The target is a Zn(2)-C6 fungal-type domain-containing protein from Clonostachys, and the sequence shown may be only part of it. Its binding site is a mostly helical surface, with hydrophobic side chains bordered by polar and charged ones.

Target sequence: MSSAAQGEALVIRRRPHYKSRTGCQRCRARRVKCDEQHPSCINCLKRGVKCDYIQQAADQQTPEHQELALEKPPYLDLEMFHHFCALTAYTLSTETPVRDMWRIHVPQLALGADYIMDGICAFAALHKAHQEPDRRESLLYHATRYHTSSLEKGLPLVSLITPENGSSMYIFSLLTLFFNLARPRRLDDSIMLGSGLLPGPVQLLRGTHLIRESHHALDRSPVALVFQSTERIFSYWKTHTPIEHPALSELHSRIVSLDDKDKERERVLLGAIHTLSRSYTFRDDIYNIEDKFRGYYTWLYEVGEDYLNLLSEANNEAMCILVFFAPLIRDLEAESWWVEGWSFYICEEVYSLLGEDFRPWIAWPIEQIGWVPPAQTEE

The starting design is a 67-residue minibinder: MKELEFEVEVKGKVFKYKLAPNYPEALLGLIAELIESKLPDPDAKDYKDIWKKAEEIVEKLKEAEKQ

Modelled complex:
Amino acid sequence: MSSAAQGEALVIRRRPHYKSRTGCQRCRARRVKCDEQHPSCINCLKRGVKCDYIQQAADQQTPEHQELALEKPPYLDLEMFHHFCALTAYTLSTETPVRDMWRIHVPQLALGADYIMDGICAFAALHKAHQEPDRRESLLYHATRYHTSSLEKGLPLVSLITPENGSSMYIFSLLTLFFNLARPRRLDDSIMLGSGLLPGPVQLLRGTHLIRESHHALDRSPVALVFQSTERIFSYWKTHTPIEHPALSELHSRIVSLDDKDKERERVLLGAIHTLSRSYTFRDDIYNIEDKFRGYYTWLYEVGEDYLNLLSEANNEAMCILVFFAPLIRDLEAESWWVEGWSFYICEEVYSLLGEDFRPWIAWPIEQIGWVPPAQTEE
Amino acid sequence: MKELEFEVEVKGKVFKYKLAPNYPEALLGLIAELIESKLPDPDAKDYKDIWKKAEEIVEKLKEAEKQ
Repeated sequence: MSSAAQGEALVIRRRPHYKSRTGCQRCRARRVKCDEQHPSCINCLKRGVKCDYIQQAADQQTPEHQELALEKPPYLDLEMFHHFCALTAYTLSTETPVRDMWRIHVPQLALGADYIMDGICAFAALHKAHQEPDRRESLLYHATRYHTSSLEKGLPLVSLITPENGSSMYIFSLLTLFFNLARPRRLDDSIMLGSGLLPGPVQLLRGTHLIRESHHALDRSPVALVFQSTERIFSYWKTHTPIEHPALSELHSRIVSLDDKDKERERVLLGAIHTLSRSYTFRDDIYNIEDKFRGYYTWLYEVGEDYLNLLSEANNEAMCILVFFAPLIRDLEAESWWVEGWSFYICEEVYSLLGEDFRPWIAWPIEQIGWVPPAQTEE
Repeated sequence: MKELEFEVEVKGKVFKYKLAPNYPEALLGLIAELIESKLPDPDAKDYKDIWKKAEEIVEKLKEAEKQ
């Protein structure tokens, strides 16, 4: 639909019919007397039809008007804000202090920061679309509009972070990450690995980490609750001795058996397996869902740029290692609506790019998550 | 602090951004998200181009930050 700002002169030649030479086009076509009231004559009002005087009023105000997006429902902003505070924020943490930070403090930030308001409305719209199939299409459309608006307003400020806006910028980066994770995967978007690009959530997560590390004033803000708990788990992640996991040990052995002449590449790959084993420690049921998230996603911080570069080049061994991350994501999907489907997306993308000789390497993680590869029969 | 201007063309539309050169690595994912959000009907091939454009912007910001 076009935006209706102007510009269309409506030149309508009236057909004469005795005293009905004046009036709106519908009345003239029907050969009835028009009262010529604006913006709609009485005959069009009584019939429930759109009077062409409505269009003429738009033309007089100036040319331009009417490339309309889908109309925003009345009170959508209020509905989404309420949904975030009442429901969506509770899904972001099970720990009362962090939950209250999301439910109470973040909405207060949003009242003073349009990009935060748009961000929480975007995420609430995704959450509501997940819950309400009959509104899904409309809510997803508006979620995208909120997200775009949030990004347009907030992105320039990230490069200008101050002590005064640091909390809002950190929350903005987290809301952007959560939106990326939660939105539906696009048709034919299996290109993340094979395109030479890193997965978008990895880059967003590393961005939030950089913002946190660069701004000491955050330490005294209520938003510090998010990263203080993460730092506790990160410290334990880095310092404990991981339990040897048989499937990771087999993957390690397969890489060693290739006898790669590039020993630096081999070291990078084996290091990625070792750091992944540290995240596997958190699969133990003594860890609650939030600490599992923290322990699992620490791998994405720590795995190093050299591994991520191999992954972006669709290196077979690097892709196999990534598939071993999928069972960790799968553990989270039943409890966290905003990561649903990610374990399968990883397997689908890797399997489509993976050399045939490497497909057996990922049998264990595929079985763990219940993903079924496409048929490989001769056809 | 000087801002750098960037243009990105997505399906014939040109989008302009002005960014200060501070914290360039923190911006990569956010720039990619903004460019992607401008797609009216995303295409898999456009996704690859979007991320490469974001990387180019970040590299220019890194160069400017050092100066």

The binder lays its first helix across target Leu151, Leu155, Val158 and Leu204, with further contacts from its loops, second strand and second helix. All structures and binding changes here are computed, reflecting how a predictive model rates each interface, and none is measured.

## Variant 1: N22Q/Y23I

In the binder loop before the first helix, Asn22 hydrogen-bonds to the backbone of target Ser159, and Tyr23 rests against target Ser214 and His215. With N22Q/Y23I, the predicted affinity of the binder for the target rises.

Gln22 now bonds to the backbone of target Ile161 and touches Leu160, while Ile23 makes only glancing contact. Neighboring binder residues settle against target Ser159, suggesting a better-seated loop, though neither replacement can be credited alone. Both enter the working design.

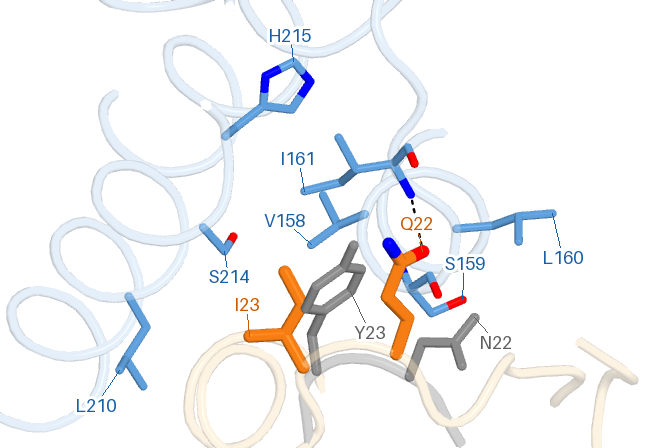
N22Q/Y23I near target Ser159, Ile161 and Ser214, with old side chains gray, new ones orange and target residues blue. Dashes in these pictures mark polar contacts in a single prediction; the text counts only contacts that most of the models share.

## Variant 2: S37A

Ser37, on the binder's first helix, hydrogen-bonds to target Thr148. For the S37A variant, the computed strength of binding shrinks. Alanine still touches Thr148 but has no hydroxyl, so the missing hydrogen bond is the likely cost. Ser37 stays.

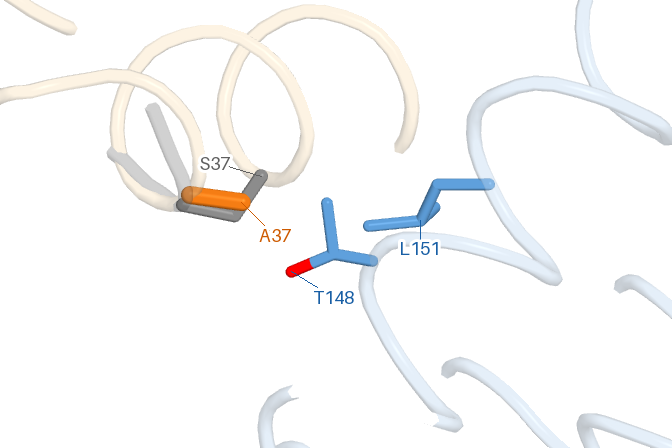
S37A beside target Thr148 and Leu151.

## Variant 3: G29A

Gly29, in the same helix, just brushes target Gln203 and Leu204. When you put G29A into the binder, predicted affinity falls sharply. No reliable bound arrangement emerges. Alanine usually suits a helix, but here there may be no room for even a methyl group. Gly29 is retained.

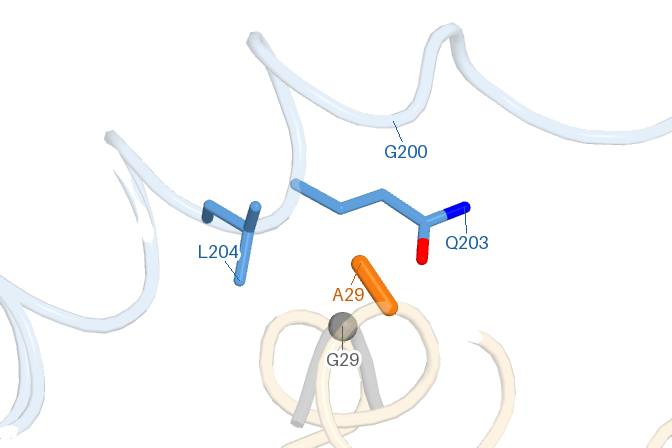
G29A beside target Gly200, Gln203 and Leu204.

## Variant 4: A20L

Binder loop residue Ala20 lies against target Ser159 and Leu160, its backbone hydrogen-bonded to Ser159. With A20L, modelled affinity drops steeply. The binder can no longer be placed with confidence, perhaps because the larger side chain pushes the loop off the target. Ala20 stays.

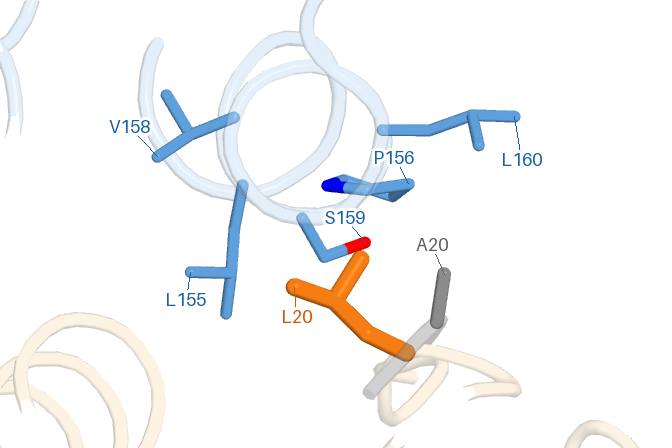
A20L near target Pro156, Ser159 and Leu160.

## Variant 5: A26S

Ala26, early in the binder's first helix, nestles against target Gly207 and Leu210. For the A26S variant, predicted binding weakens greatly. The docking is too uncertain to read contacts from, but a hydroxyl is plausibly costly to bury in this nonpolar spot. The replacement is dropped.

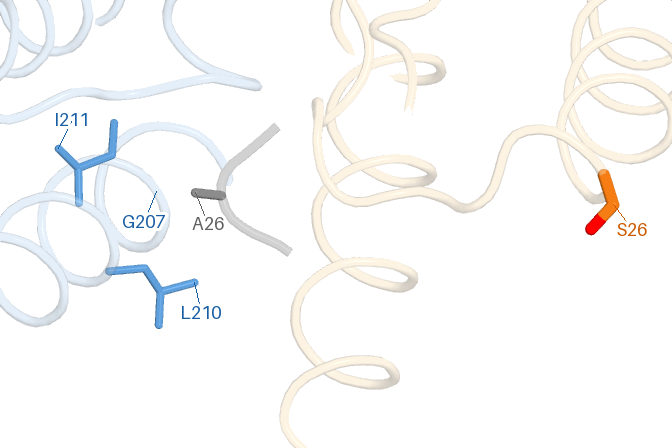
A26S beside target Gly207, Leu210 and Ile211.

## Variant 6: V14T

Val14, on the binder's second strand, has no lasting contact with the target. When you put V14T into the binder, expected affinity falls a long way. There is no dependable model of the complex, and interface contacts do not explain the loss. An effect on the binder's own fold is possible. Val14 remains.

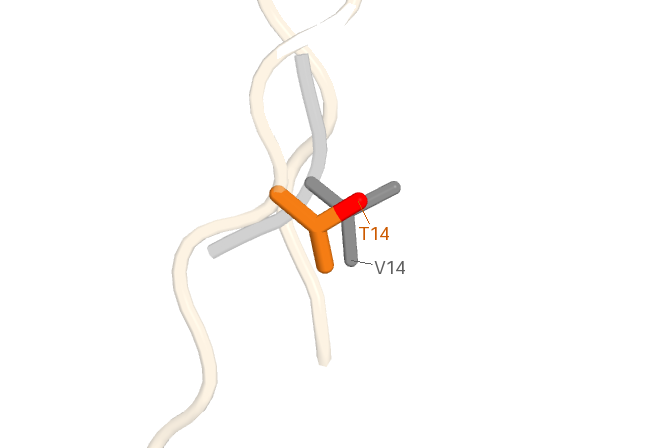
V14T, with no target residue close enough to draw.

## Variant 7: D41K

Asp41, in the loop after the binder's first helix, has no consistent partner on the target. With D41K, predicted affinity rises greatly.

The binder shifts, bringing its Gln22 against target Ile161 and its Tyr47 against target Ile191. Lys41 lies against target Arg186 although both are positive, so attraction between them cannot explain the gain. Removing the aspartate may instead let the binder seat better. Lys41 joins the working design.

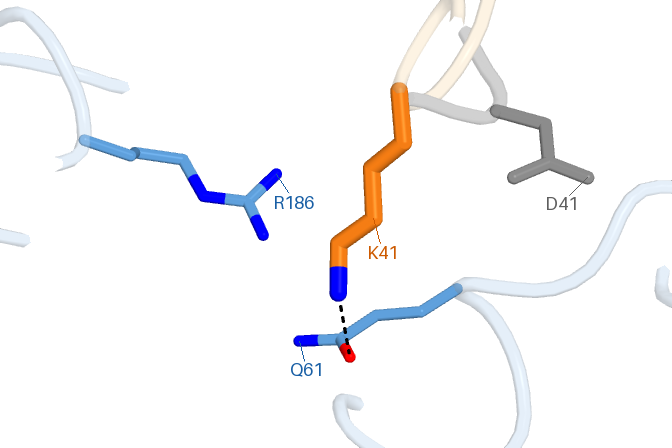
D41K near target Gln61 and Arg186.

## Variant 8: A26L

In the working design, binder Ala26 touches target Leu210. For the A26L variant, the modelled strength of binding shrinks drastically.

Leucine reaches target Val158, Ser173, Gly207 and Ile211, but binder Ala20 and Gln22 lose their hold on target Leu160. The added bulk seems to displace the neighboring loop. Taken with A26S, this suggests a position that needs to be both small and nonpolar. Ala26 stays.

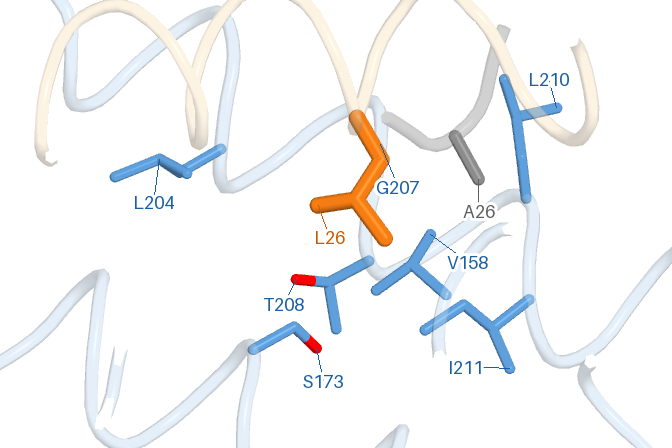
A26L among target Val158, Ser173, Gly207, Leu210 and Ile211.

## Variant 9: A20Y/I31Q

Binder Ala20 sits on target Ser159 and Leu160, while Ile31, in the binder's first helix, leans on target Leu155. When you put A20Y/I31Q into the binder, computed affinity falls sharply.

The binder docks differently, with Tyr20 on target Leu155 and Pro156 and Gln31 scarcely reaching Leu155. Crowding at position 20 would agree with A20L, but lost hydrophobic contact at position 31 may also matter. Neither replacement is kept.

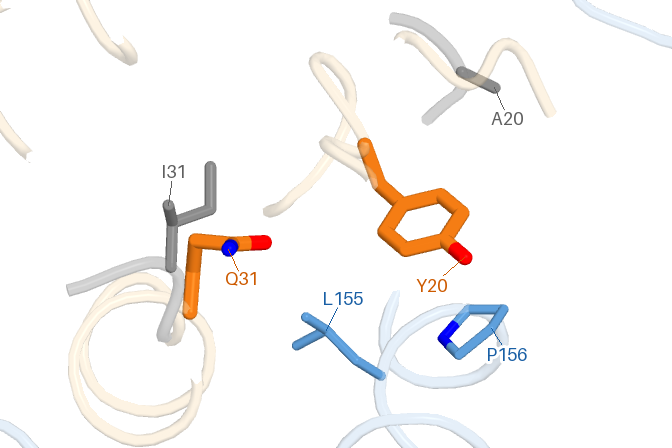
A20Y/I31Q near target Leu155 and Pro156.

## Variant 10: Y17R/L28K

Binder Tyr17, on the second strand, grazes target Leu155, and binder Leu28, on the first helix, contacts target Gln203. With Y17R/L28K, predicted affinity falls.

Arg17 forms a salt bridge with target Glu152 and Lys28 still meets Gln203, but binder Gln22 slips off target Leu160. The new ion pair may not repay the loss of two largely hydrophobic side chains, though their effects cannot be separated. Both replacements are set aside.

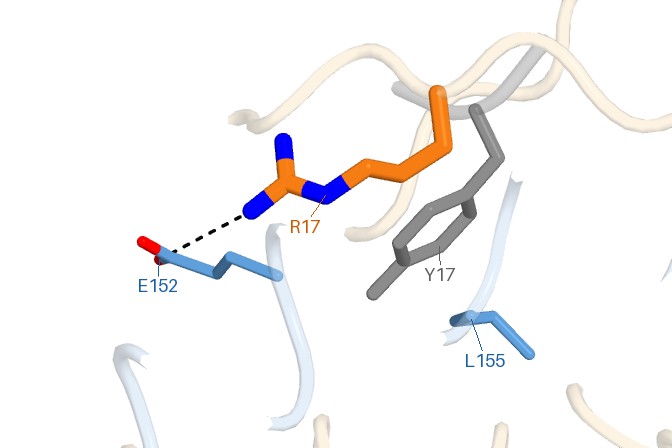
Y17R beside target Glu152 and Leu155.

## Variant 11: L30E

From the binder's first helix, Leu30 fills a pocket formed by target Leu155, Val158, Phe172, Thr176 and Leu204. For the L30E variant, the expected strength of binding shrinks severely. No trustworthy placement is found, probably because burying a carboxylate in so hydrophobic a pocket is very costly. Leu30 stays.

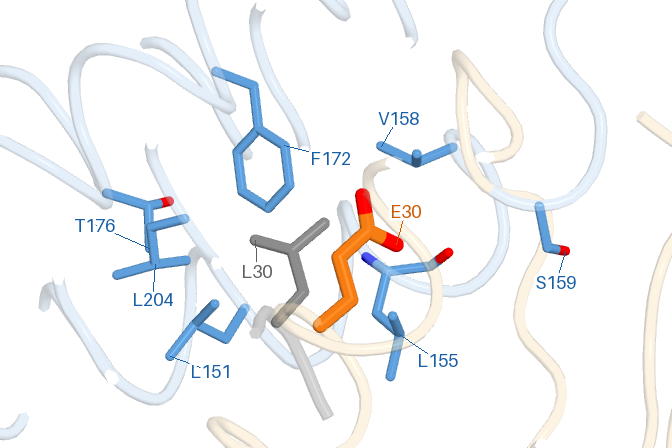
L30E among target Leu155, Val158, Phe172, Thr176 and Leu204.

## Variant 12: K41Y

Binder Lys41 rests against target Arg186. When you put K41Y into the binder, predicted affinity roughly holds.

Tyrosine also lies against Arg186, while binder Tyr47 loses contact with target Ile191. Since a neutral ring serves about as well as lysine, the earlier gain probably comes from losing aspartate or from having a longer side chain to pack. The working design keeps Lys41.

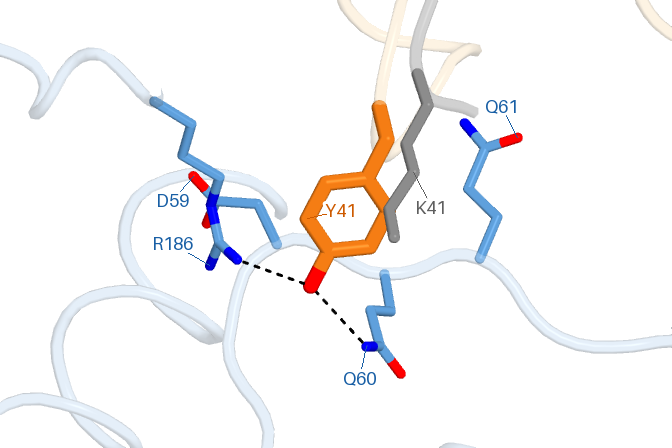
K41Y near target Asp59, Gln60, Gln61 and Arg186.

## Variant 13: L34H

Leu34, on the binder's first helix, contacts target Leu151 and Glu152. With L34H, the modelled affinity for the target rises.

Histidine touches the same two residues, so the contacts alone do not explain the gain. Its ring may preserve packing on Leu151 while offering Glu152 a more polar neighbor. His34 is carried forward.

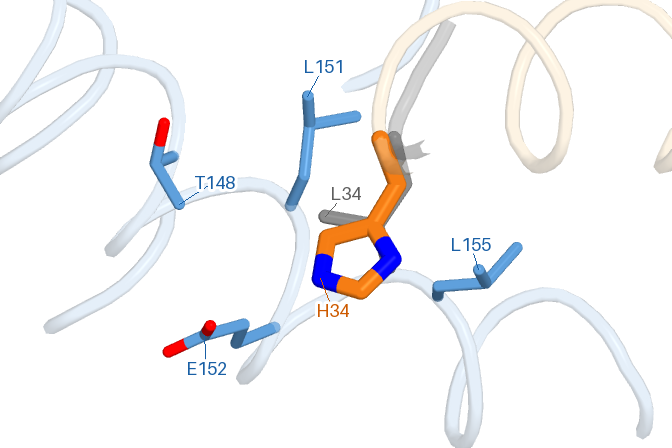
L34H beside target Leu151 and Glu152.

## Variant 14: M1L/H34N

The binder's N-terminal Met1 touches target Leu160, and its His34 lies on target Leu151 and Glu152. For the M1L/H34N variant, predicted binding is much weaker.

Leu1 keeps the Leu160 contact, but the binder shifts, and Asn34 trades target Glu152 for Leu155. Polarity without a ring's bulk may be insufficient at position 34, although M1L could share the blame. Neither is adopted.

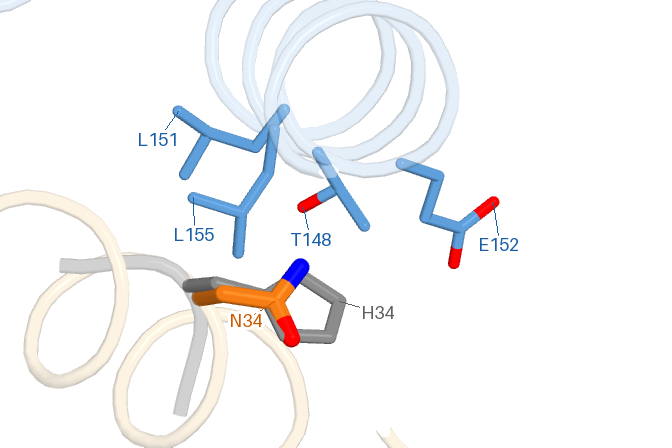
H34N near target Leu151, Glu152 and Leu155.

## Variant 15: E36D

Glu36, late in the binder's first helix, forms a salt bridge with target Arg183. When you put E36D into the binder, computed affinity stays about level. Aspartate pairs with both target Arg183 and Arg186, and binder Tyr47 gains a hydrogen bond to Arg186, without net benefit. Either acid appears adequate, and Glu36 remains.

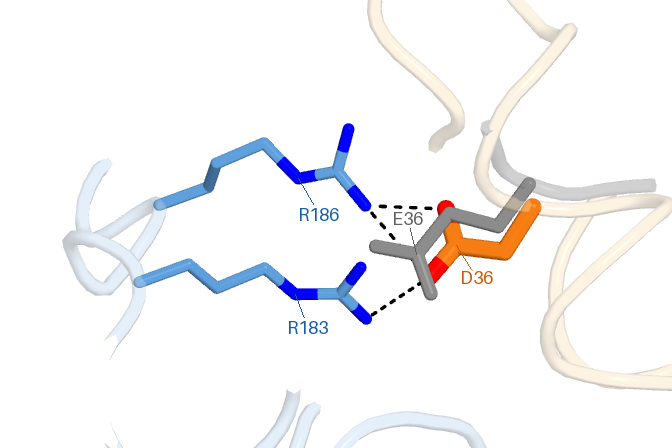
E36D beside target Arg183 and Arg186.

## Variant 16: K48E

Lys48, on the binder's second helix, only skims target Gly194. With K48E, predicted affinity stays about where it was. Glutamate skims target Ser195, whose backbone gains a hydrogen bond from binder Trp51. Position 48 seems too peripheral for its charge to matter, and Lys48 stays.

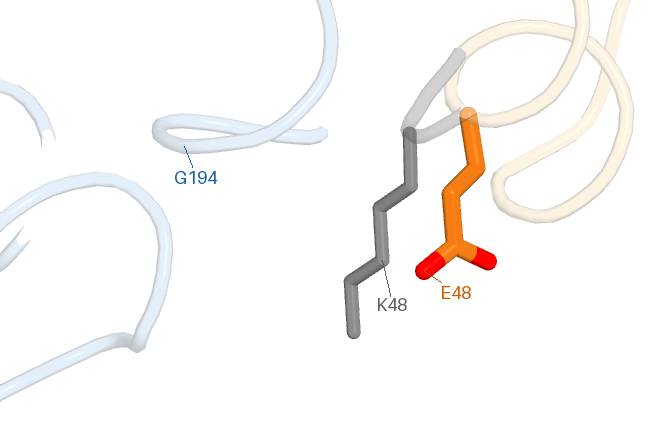
K48E near target Gly194.

## What this target wants from a binder

The best design of the series carries N22Q/Y23I/L34H/D41K and is predicted to bind far better than the start, with a confidently modelled interface.

Final sequence: MKELEFEVEVKGKVFKYKLAPQIPEALLGLIAEHIESKLPKPDAKDYKDIWKKAEEIVEKLKEAEKQ

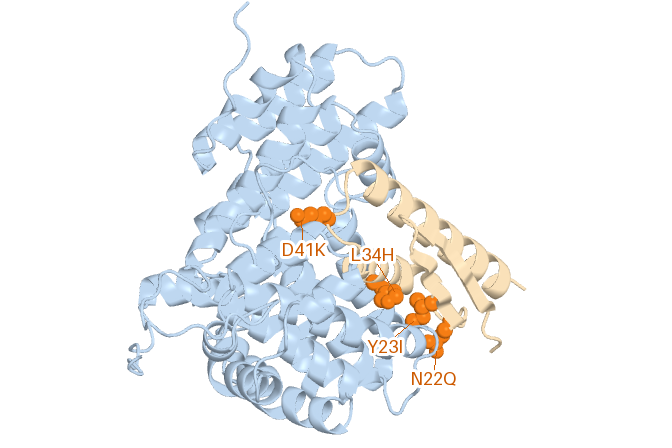
The whole final complex, with the target pale blue, the binder pale orange and side chains that differ from the start as orange spheres.

The predictions favor a closely fitted first helix on the binder. It needs hydrophobic Leu30 in the target's pocket, glycine at position 29 and a small nonpolar side chain at position 26. Farther along, it meets the target with polar groups: His34 against target Leu151 and Glu152, the Ser37 hydroxyl on target Thr148, and either acid at position 36 facing target Arg183. Binder Glu33 bonds to target His147, Asn180 and Arg183, and binder Trp51 covers target Pro199, Gly200 and Gln203, though neither position is tested here.

In the binder's loops, the predictions favor small Ala20, the Gln22 and Ile23 pair, and lysine or tyrosine over aspartate at position 41. They disfavor extra bulk at positions 20, 26 and 29, a negative charge in the hydrophobic pocket, and threonine in place of Val14, even though that residue lies away from the interface.